# Designing a nanobody against the molybdopterin synthase sulfur carrier subunit

A phenylalanine sits in the C-terminal tail of our target, just after a pair of prolines and just before the closing Ala-Gly-Gly, offering a large aromatic ring for a binder to pack against. The protein is the bacterial molybdopterin synthase sulfur carrier subunit, and our binder is a nanobody (VHH) of 113 residues. Every structure and outcome here is computed, and none has been confirmed by experiment.

Target sequence: MKNKVLFFGILEDIVGSKELIISESNSSDELLKNIKKQYPELENKTFQIAVNQQIINTNTTLNDGDEIALLPPFAGG

Starting nanobody: DVQLVESGGGLVQPGGSLRLSCAASESISNLLELAWYRQGPGEQRELVAVIFGERIKQYADSVKGRFTISRDNAKNMVYLLMSNLRPEDTAVYYCNRYYGEPWGQGTQVTVSS

This is the structural model for those sequences.
């Protein structure tokens, strides 16, 4: 199972790429855990996640080819 | 170096509608994070709406259900459709990249009887 993960804003800067391919994650929680393991700086960042262009609020099952986006927080500034 | 110019503001009565426009100096197809901000009298600038990529949209709680952000890559335009306007929506509205600088002049929206 492979999923394309897109990074927006400061998250792109931290990862050093607009996108990555992440393998072997069956859920959004597992995928986030995997990404934070590879990029520990993300542990101290707040962000939202979208699956196939829909923001999710709970752990969501992932299918092969699902597109995930990590979004900077909607914080007023 | 992309320049963004806001327009479409004006005086409107409560309950009214306006569409703000944001014209870019060059193609916005590669600008993946575009946003509208506003600054009311004596207030700090606040994020109102953001579009990530083509379709992922987020809004401040105060404008959810009333405002819609959109983009037209062919015309190099970003829009903010505002409906059911309230006096508290009175502000100078700015278009920018998410976390971007510099800021343009903005466009004034005044909601008053």
């Amino acid at each position: 199972m492979k999923n394309k993960v897109l990074f927006f804003g400061i998250l792109e800067d931290i990862v050093g790429s607009k996108e990555l391919i992440i393998s072997e994650s069956n859920s959004s929680d597992e995928l986030l855990k995997n990404i934070k393991k590879q990029y520990p700086e993300l542990e101290n960042k707040t962000f939202q996640i979208a699956v196939n262009q829909q923001i999710i609020n709970t752990n969501t099952t992932l299918n092969d080819g699902d597109e995930i986006a990590l979004l900077p927080p909607f914080a007023g500034g | 170096d992309v320049q963004l110019v806001e327009s479409g503001g004006g005086l409107v009565q409560p309950g009214g509608s306006l569409r703000l426009s944001c014209a870019a100096s060059e193609s916005i197809s590669n600008l993946l994070e575009l946003a509208w901000y506003r600054q009311g009298p004596g207030e700090q600038r606040e994020l109102v709406a953001v579009i990530f990529g083509e379709r992922i949209k987020q809004y401040a709680d105060s404008v959810k259900g009333r405002f819609t952000i959109s983009r037209d890559n062919a015309k190099n335009m970003v829009y903010l459709l505002m409906s059911n306007l309230r006096p508290e929506d009175t502000a100078v509205y700015y278009c920018n990249r998410y976390y971007g600088e510099p800021w343009g002049q903005g466009t004034q929206v005044t909601v008053s009887s």

Residues are numbered sequentially along each chain, so the nanobody positions do not follow a standard antibody scheme.

The tail phenylalanine is the target's Phe74. In the starting model it is surrounded by the binder's framework residues Leu47 and Ala60 and its CDR2 residues Val50 and Gln58. A second target ring, Phe8, lies on a strand and meets the binder's Leu32 and Glu33 from CDR1 and Phe52 from CDR2. In CDR3, Tyr98 rests on the target's Pro72. Each round makes a mutation in the best design so far and compares the result with that design.

## Round 1: F52W

F52W is predicted to bind better than the starting design. The binder's Phe52, in CDR2, packs against the target's Phe8, Leu71 and Pro72, and tryptophan keeps the same partners. Because these form a nonpolar patch, a reasonable inference is that the larger indole ring covers it more completely. The binder's Tyr98 loses its packing on Pro72 in this model, but the balance is still favorable, and Trp52 is carried forward.

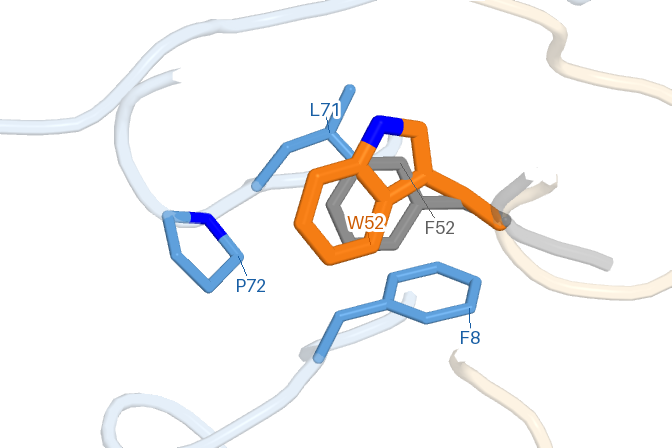
F52W beside the target's Phe8, Leu71 and Pro72, with the old side chain in gray, the new one in orange and target residues in blue. These views use one predicted model apiece and draw its polar contacts as dashes; a bond that most other predictions lack is treated as absent in the text.

## Round 2: N30V

The N30V variant's modelled grip on the target is about as tight as before. Position 30 lies in CDR1, and neither asparagine nor valine makes a steady contact with the target from there. A nonpolar side chain generally helps an interface when it has something to be buried against, and this one finds no such partner. We keep Asn30.

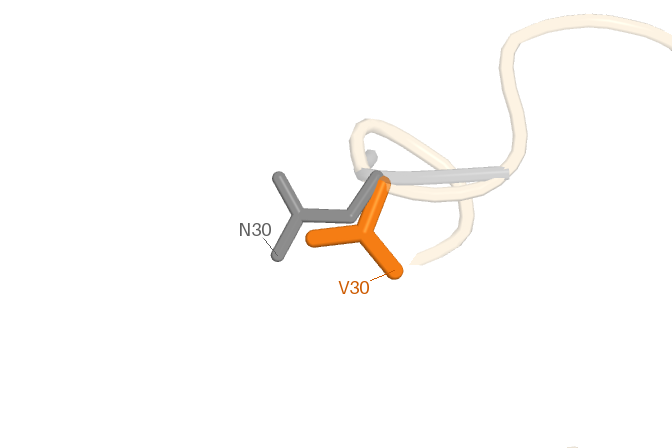
N30V, with no target residue close enough to be drawn.

## Round 3: G53L

With G53L introduced, the binder's predicted affinity for the target rises. Gly53 in CDR2 has no side chain and only grazes the target's Phe8, whereas leucine packs against Leu6, Phe8 and Gln53. Note that both chains have a residue 53 at this interface.

The neighbors respond as well. The binder's Glu54 and Arg55 gain backbone hydrogen bonds to the target's Gln53, and Arg55 also bonds to the backbone of the target's Asn52. In exchange, the binder's Glu33 loses its hydrogen bond to the backbone of Gly9, and its Tyr99 loses packing on Pro72. Leucine seems both to fill a vacant nonpolar space and to settle CDR2 against the target's loop. Leu53 joins Trp52 in the best design so far.

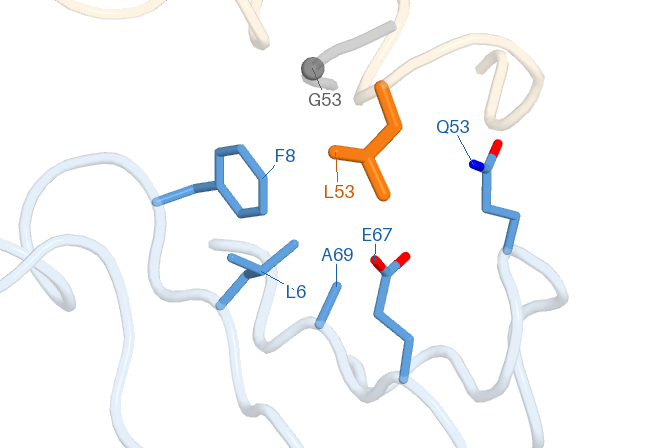
G53L with the target's Leu6, Phe8, Gln53, Glu67 and Ala69.

## Round 4: Y59N

Carrying Y59N, the binder is expected to be about as strong as the best design so far. Tyr59, in CDR2, only brushes the target's Phe74, and asparagine does the same. Since a large ring can give way to a small amide with little effect, the ring probably contributes little to the interface. Tyr59 stays.

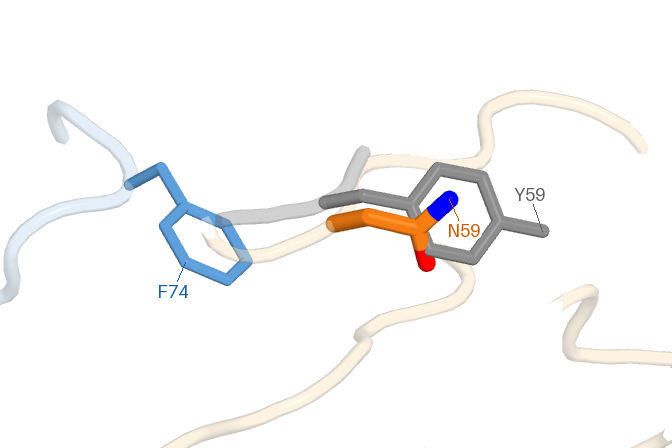
Y59N near the target's Phe74.

## Round 5: L53F

L53F is predicted to bind far worse than the best design so far. Phenylalanine retains leucine's packing on the target's Leu6, Phe8 and Gln53, and it also reaches Ala69. However, the hydrogen bonds from the binder's Glu54 and Arg55 to the target's Asn52 and Gln53 disappear. The rigid ring may be too bulky to fit without displacing CDR2. Touching more of the target is no guarantee of a better fit, and we keep Leu53.

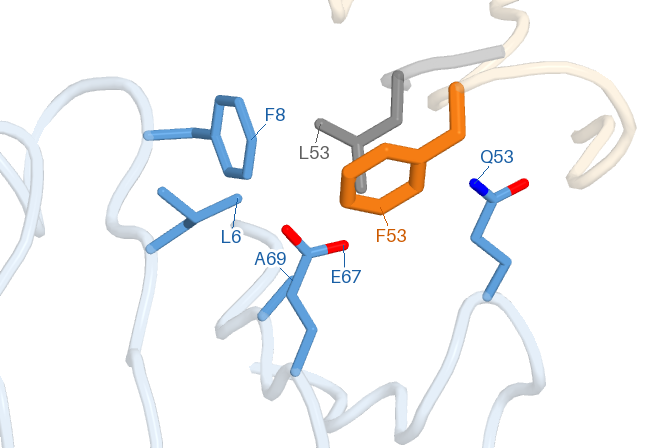
L53F with the target's Leu6, Phe8, Gln53, Glu67 and Ala69.

## Round 6: L53N

The L53N variant's computed grip on the target is looser than before. Asparagine is close to leucine in size but polar, and it keeps only the packing on the target's Phe8, giving up Leu6 and Gln53. The binder's Leu32 also comes off Phe8, Glu54 loses its bond to Gln53, and Arg55 loses its bond to Asn52. Glu33 recovers its hydrogen bond to the target's Gly9, which does not compensate. This suggests that position 53 needs nonpolar character as well as a suitable size, and leucine remains.

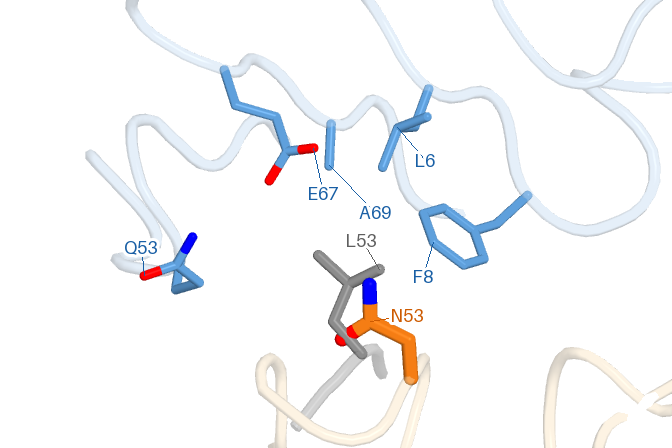
L53N with the target's Leu6, Phe8, Gln53, Glu67 and Ala69.

## Round 7: W52M

With W52M introduced, the modelled affinity falls. Methionine still packs on the target's Phe8 and Leu71 but no longer on Pro72. The binder's Tyr98, which touches Pro72 in the best design so far, loses that contact too, and Gln58 comes off the target's Ile55. The Glu33 bond to Gly9 again returns without rescuing the design. Methionine is hydrophobic, but its slim, flexible chain probably cannot replace the broad face that an aromatic ring offers to a proline. Trp52 is retained.

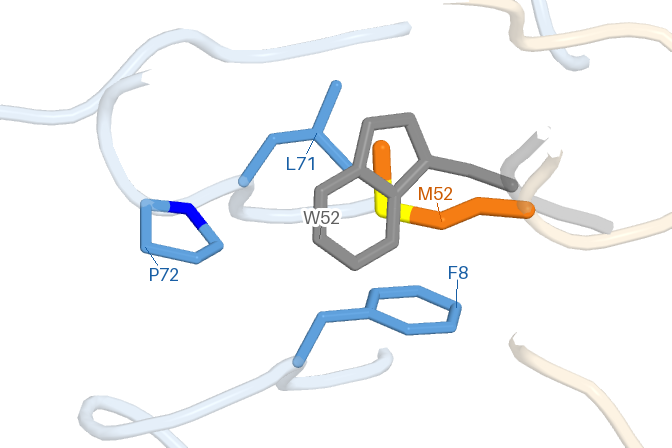
W52M beside the target's Phe8, Leu71 and Pro72.

## Round 8: V50T

Carrying V50T, the binder is predicted to be neither stronger nor weaker to any clear degree. Threonine has nearly the shape of valine, with a hydroxyl in place of a methyl, and both pack on the target's Phe74 from this CDR2 position. The shared shape may be what preserves the contact. Elsewhere, the binder's Tyr99 gains a hydrogen bond to the backbone of the target's Ile10, with no evident net benefit. We stay with Val50.

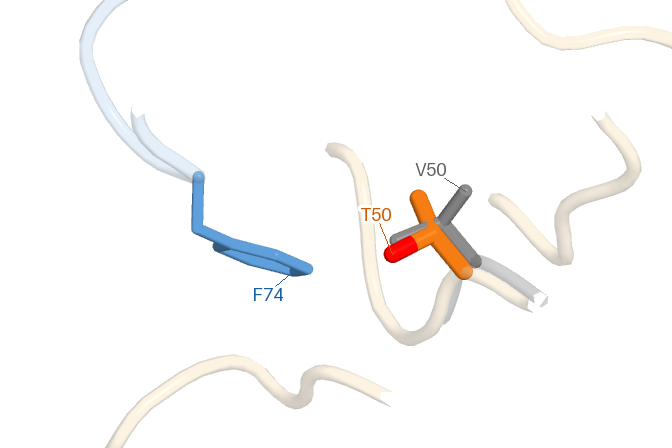
V50T against the target's Phe74.

## Round 9: Y99R

Y99R is predicted to bind far better than the best design so far. Tyr99, in CDR3, has no steady contact with the target. Arginine packs on the target's Gly9 and forms a salt bridge with Asp13, while the binder's neighboring Tyr98 also gains packing on Gly9.

This helical part of the target is acidic, carrying both Glu12 and Asp13, so a long side chain with a positive tip suits it. The large gain plausibly comes from the charge pairing together with the closer seating of CDR3. Arg99 is carried forward with Trp52 and Leu53.

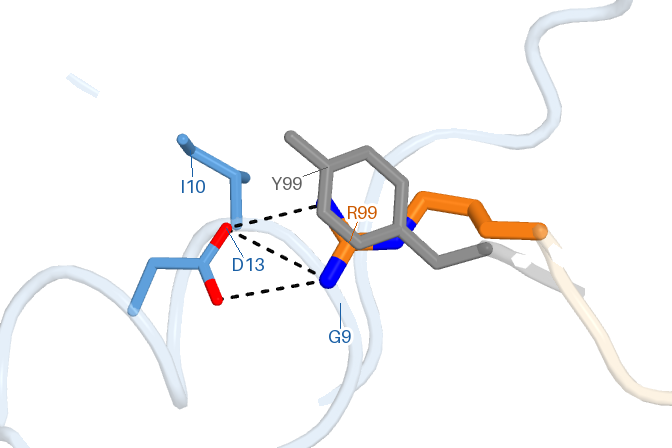
Y99R with the target's Gly9, Ile10 and Asp13.

## Round 10: W52T

The W52T variant's predicted grip is much looser than before. Threonine touches the target's Phe8 and Leu71 but falls short of Pro72, and the binder's Tyr98 loses Pro72 as well. The binder's Glu33 is also affected: it moves away from the like charge of the target's Glu12, but loses a salt bridge with Lys18 that is present in the best design so far. A small side chain probably leaves this patch underfilled and lets the surrounding loops shift. We keep Trp52.

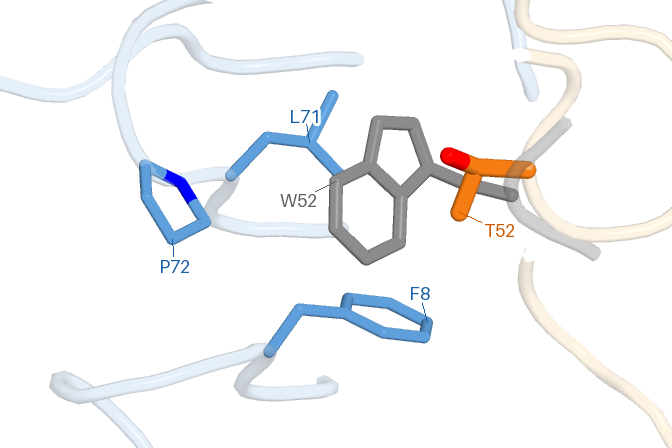
W52T beside the target's Phe8, Leu71 and Pro72.

## Round 11: Y98T

With Y98T introduced, the computed affinity drops. Tyr98 in CDR3 packs on the target's Gly9 and Pro72, whereas threonine makes no steady contact at all. Glycine leaves its backbone exposed and proline presents a nonpolar ring, and both are good surfaces for an aromatic side chain to lie against. Threonine appears too short to reach them, so Tyr98 stays.

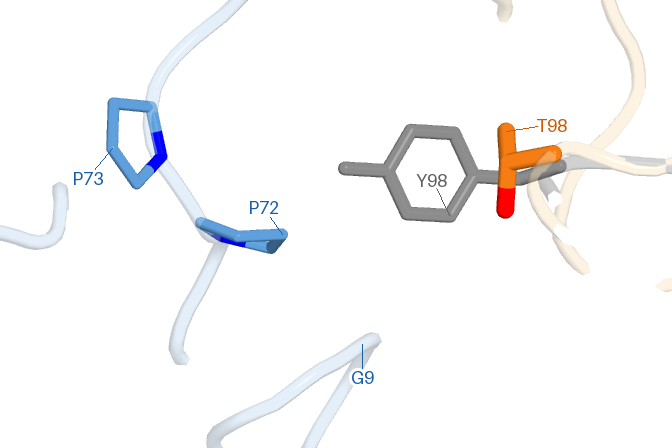
Y98T near the target's Gly9, Pro72 and Pro73.

## Round 12: W52V

Carrying W52V, the binder is expected to be much weaker than the best design so far. Valine, like threonine, keeps the target's Phe8 and Leu71 and misses Pro72. The binder's Glu33 again parts from both Glu12 and Lys18, and Gln58 loses Ile55. New packing between the binder's Ile56 and the target's Ala50 does not make up the difference.

Valine is nonpolar and still suffers a large loss, so threonine's hydroxyl is unlikely to be the main problem at this position. Size and ring shape better fit the whole series, and Trp52 remains.

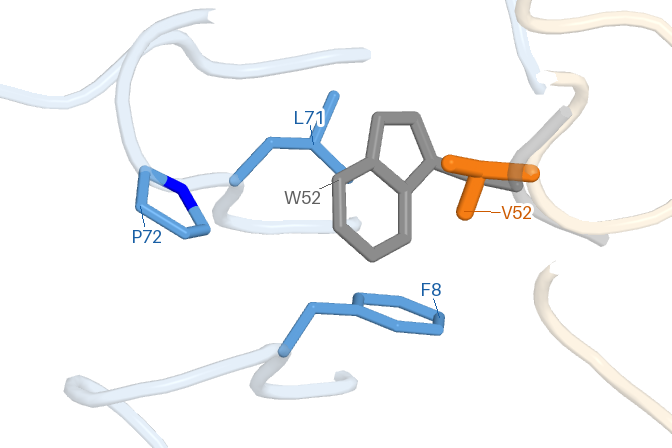
W52V beside the target's Phe8, Leu71 and Pro72.

## Round 13: L53Y

L53Y is predicted to bind far worse than the best design so far. Tyrosine packs on the target's Leu6 and Gln53 and extends to Glu67, but loses leucine's contact with Phe8. The binder's Glu33 regains its hydrogen bond to Gly9. Phenylalanine and tyrosine disturb different contacts here, yet both carry a large penalty, which suggests that the space accommodates a branched aliphatic group better than a ring. We keep Leu53.

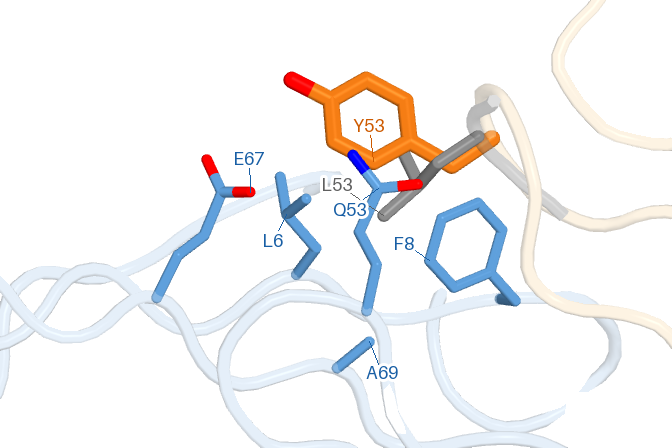
L53Y with the target's Leu6, Phe8, Gln53, Glu67 and Ala69.

## Round 14: Y59I

The Y59I variant's modelled grip is far looser than before. Tyr59 makes only a glancing contact with the target's Phe74, but with isoleucine the complex can no longer be placed with confidence, so there are no new contacts to interpret. Asparagine is tolerated here, which makes loss of the ring an unlikely cause. Isoleucine's branching next to the backbone might disturb the nanobody locally, but the contacts do not explain the result. Tyr59 is retained.

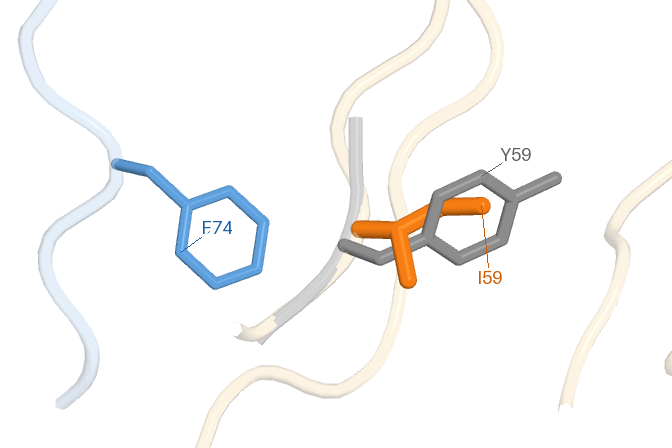
Y59I near the target's Phe74, with the variant laid onto the earlier design's pose.

## Round 15: Y98V

With Y98V introduced, the predicted affinity declines. Valine loses tyrosine's packing on the target's Gly9 and Pro72 and finds no steady partner in their place. The polar threonine and the nonpolar valine behave alike, so the likely requirement is the reach and flat surface of the ring. Tyr98 stays.

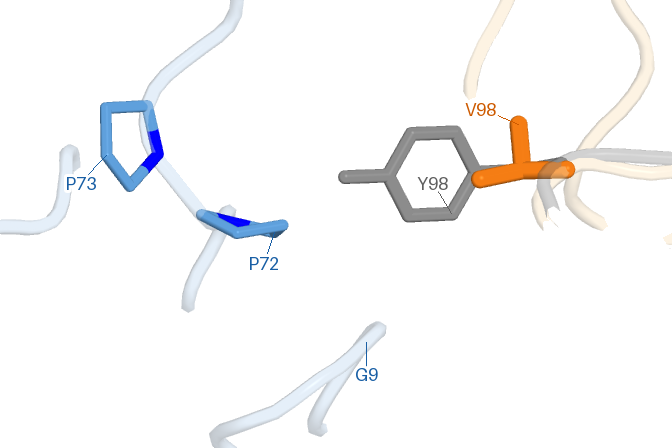
Y98V near the target's Gly9, Pro72 and Pro73.

## Round 16: E54N

Carrying E54N, the binder is predicted to be far weaker than the best design so far. Glu54 in CDR2 makes a backbone hydrogen bond to the target's Gln53, which asparagine only skims. The losses spread along the binder's loop: Leu53 comes off the target's Leu6, Arg55 loses its backbone bond to Gln53, and Gln58 comes off Ile55.

Asparagine has the same backbone atoms as glutamate, so the effect is presumably indirect, perhaps through a change in the loop's preferred shape. A side chain can matter even when the contact is made by its backbone. We keep Glu54.

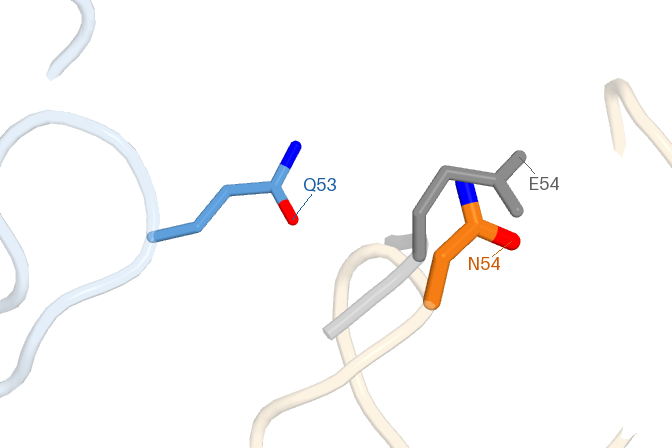
E54N beside the target's Gln53.

## Round 17: Y59E

Y59E is predicted to bind about as well as the best design so far. Glutamate, like tyrosine, makes only marginal contact with the target's Phe74. Position 59 therefore accepts an aromatic ring, an amide or a negative charge, which fits a place at the edge of the interface and leaves isoleucine as the unexplained exception. Tyr59 remains.

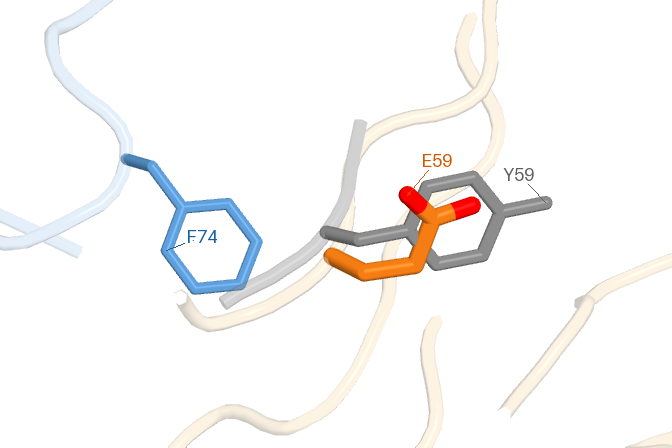
Y59E near the target's Phe74.

## The final design: F52W/G53L/Y99R

The best design overall is F52W/G53L/Y99R. It is predicted to bind far better than the starting nanobody, and its interface is modelled with confidence.

Final nanobody: DVQLVESGGGLVQPGGSLRLSCAASESISNLLELAWYRQGPGEQRELVAVIWLERIKQYADSVKGRFTISRDNAKNMVYLLMSNLRPEDTAVYYCNRYRGEPWGQGTQVTVSS

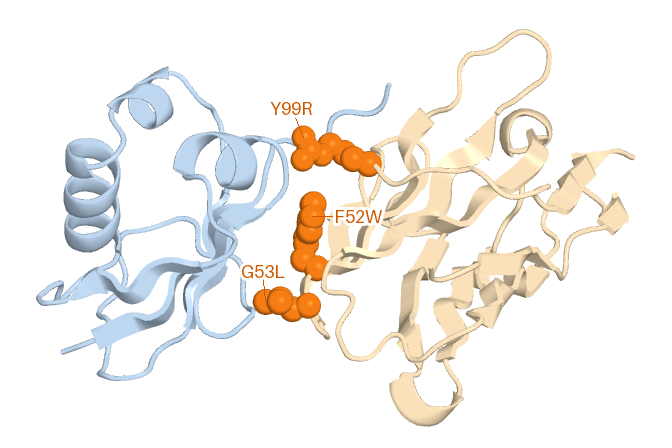
The whole final complex, with the target in pale blue, the binder in pale orange and the side chains that differ from the start as orange spheres.

## What this target wants from a binder

The predictions favor a closely fitted hydrophobic core around the target's Phe8. Binder position 52 does best with a large aromatic side chain that spans Phe8, Leu71 and Pro72: tryptophan leads phenylalanine, methionine is worse than tryptophan, and threonine and valine are far worse. Position 53 does best with leucine, which packs on Leu6 and Phe8 while Glu54 and Arg55 hydrogen-bond to the target's Asn52 and Gln53. The models argue against glycine, asparagine and especially aromatic rings at 53, and against asparagine at 54.

In CDR3, the predictions favor tyrosine at position 98, lying on the target's Gly9 and Pro72, over short branched side chains. At position 99 they favor arginine, whose positive charge reaches the target's Asp13.

The target's Phe74 stays cradled by the binder's Leu47, Val50, Gln58 and Ala60, of which only position 50 is tested, with threonine serving about as well as valine. The substitutions tried at positions 30 and 59 bring no predicted gain, and isoleucine at 59 is best avoided.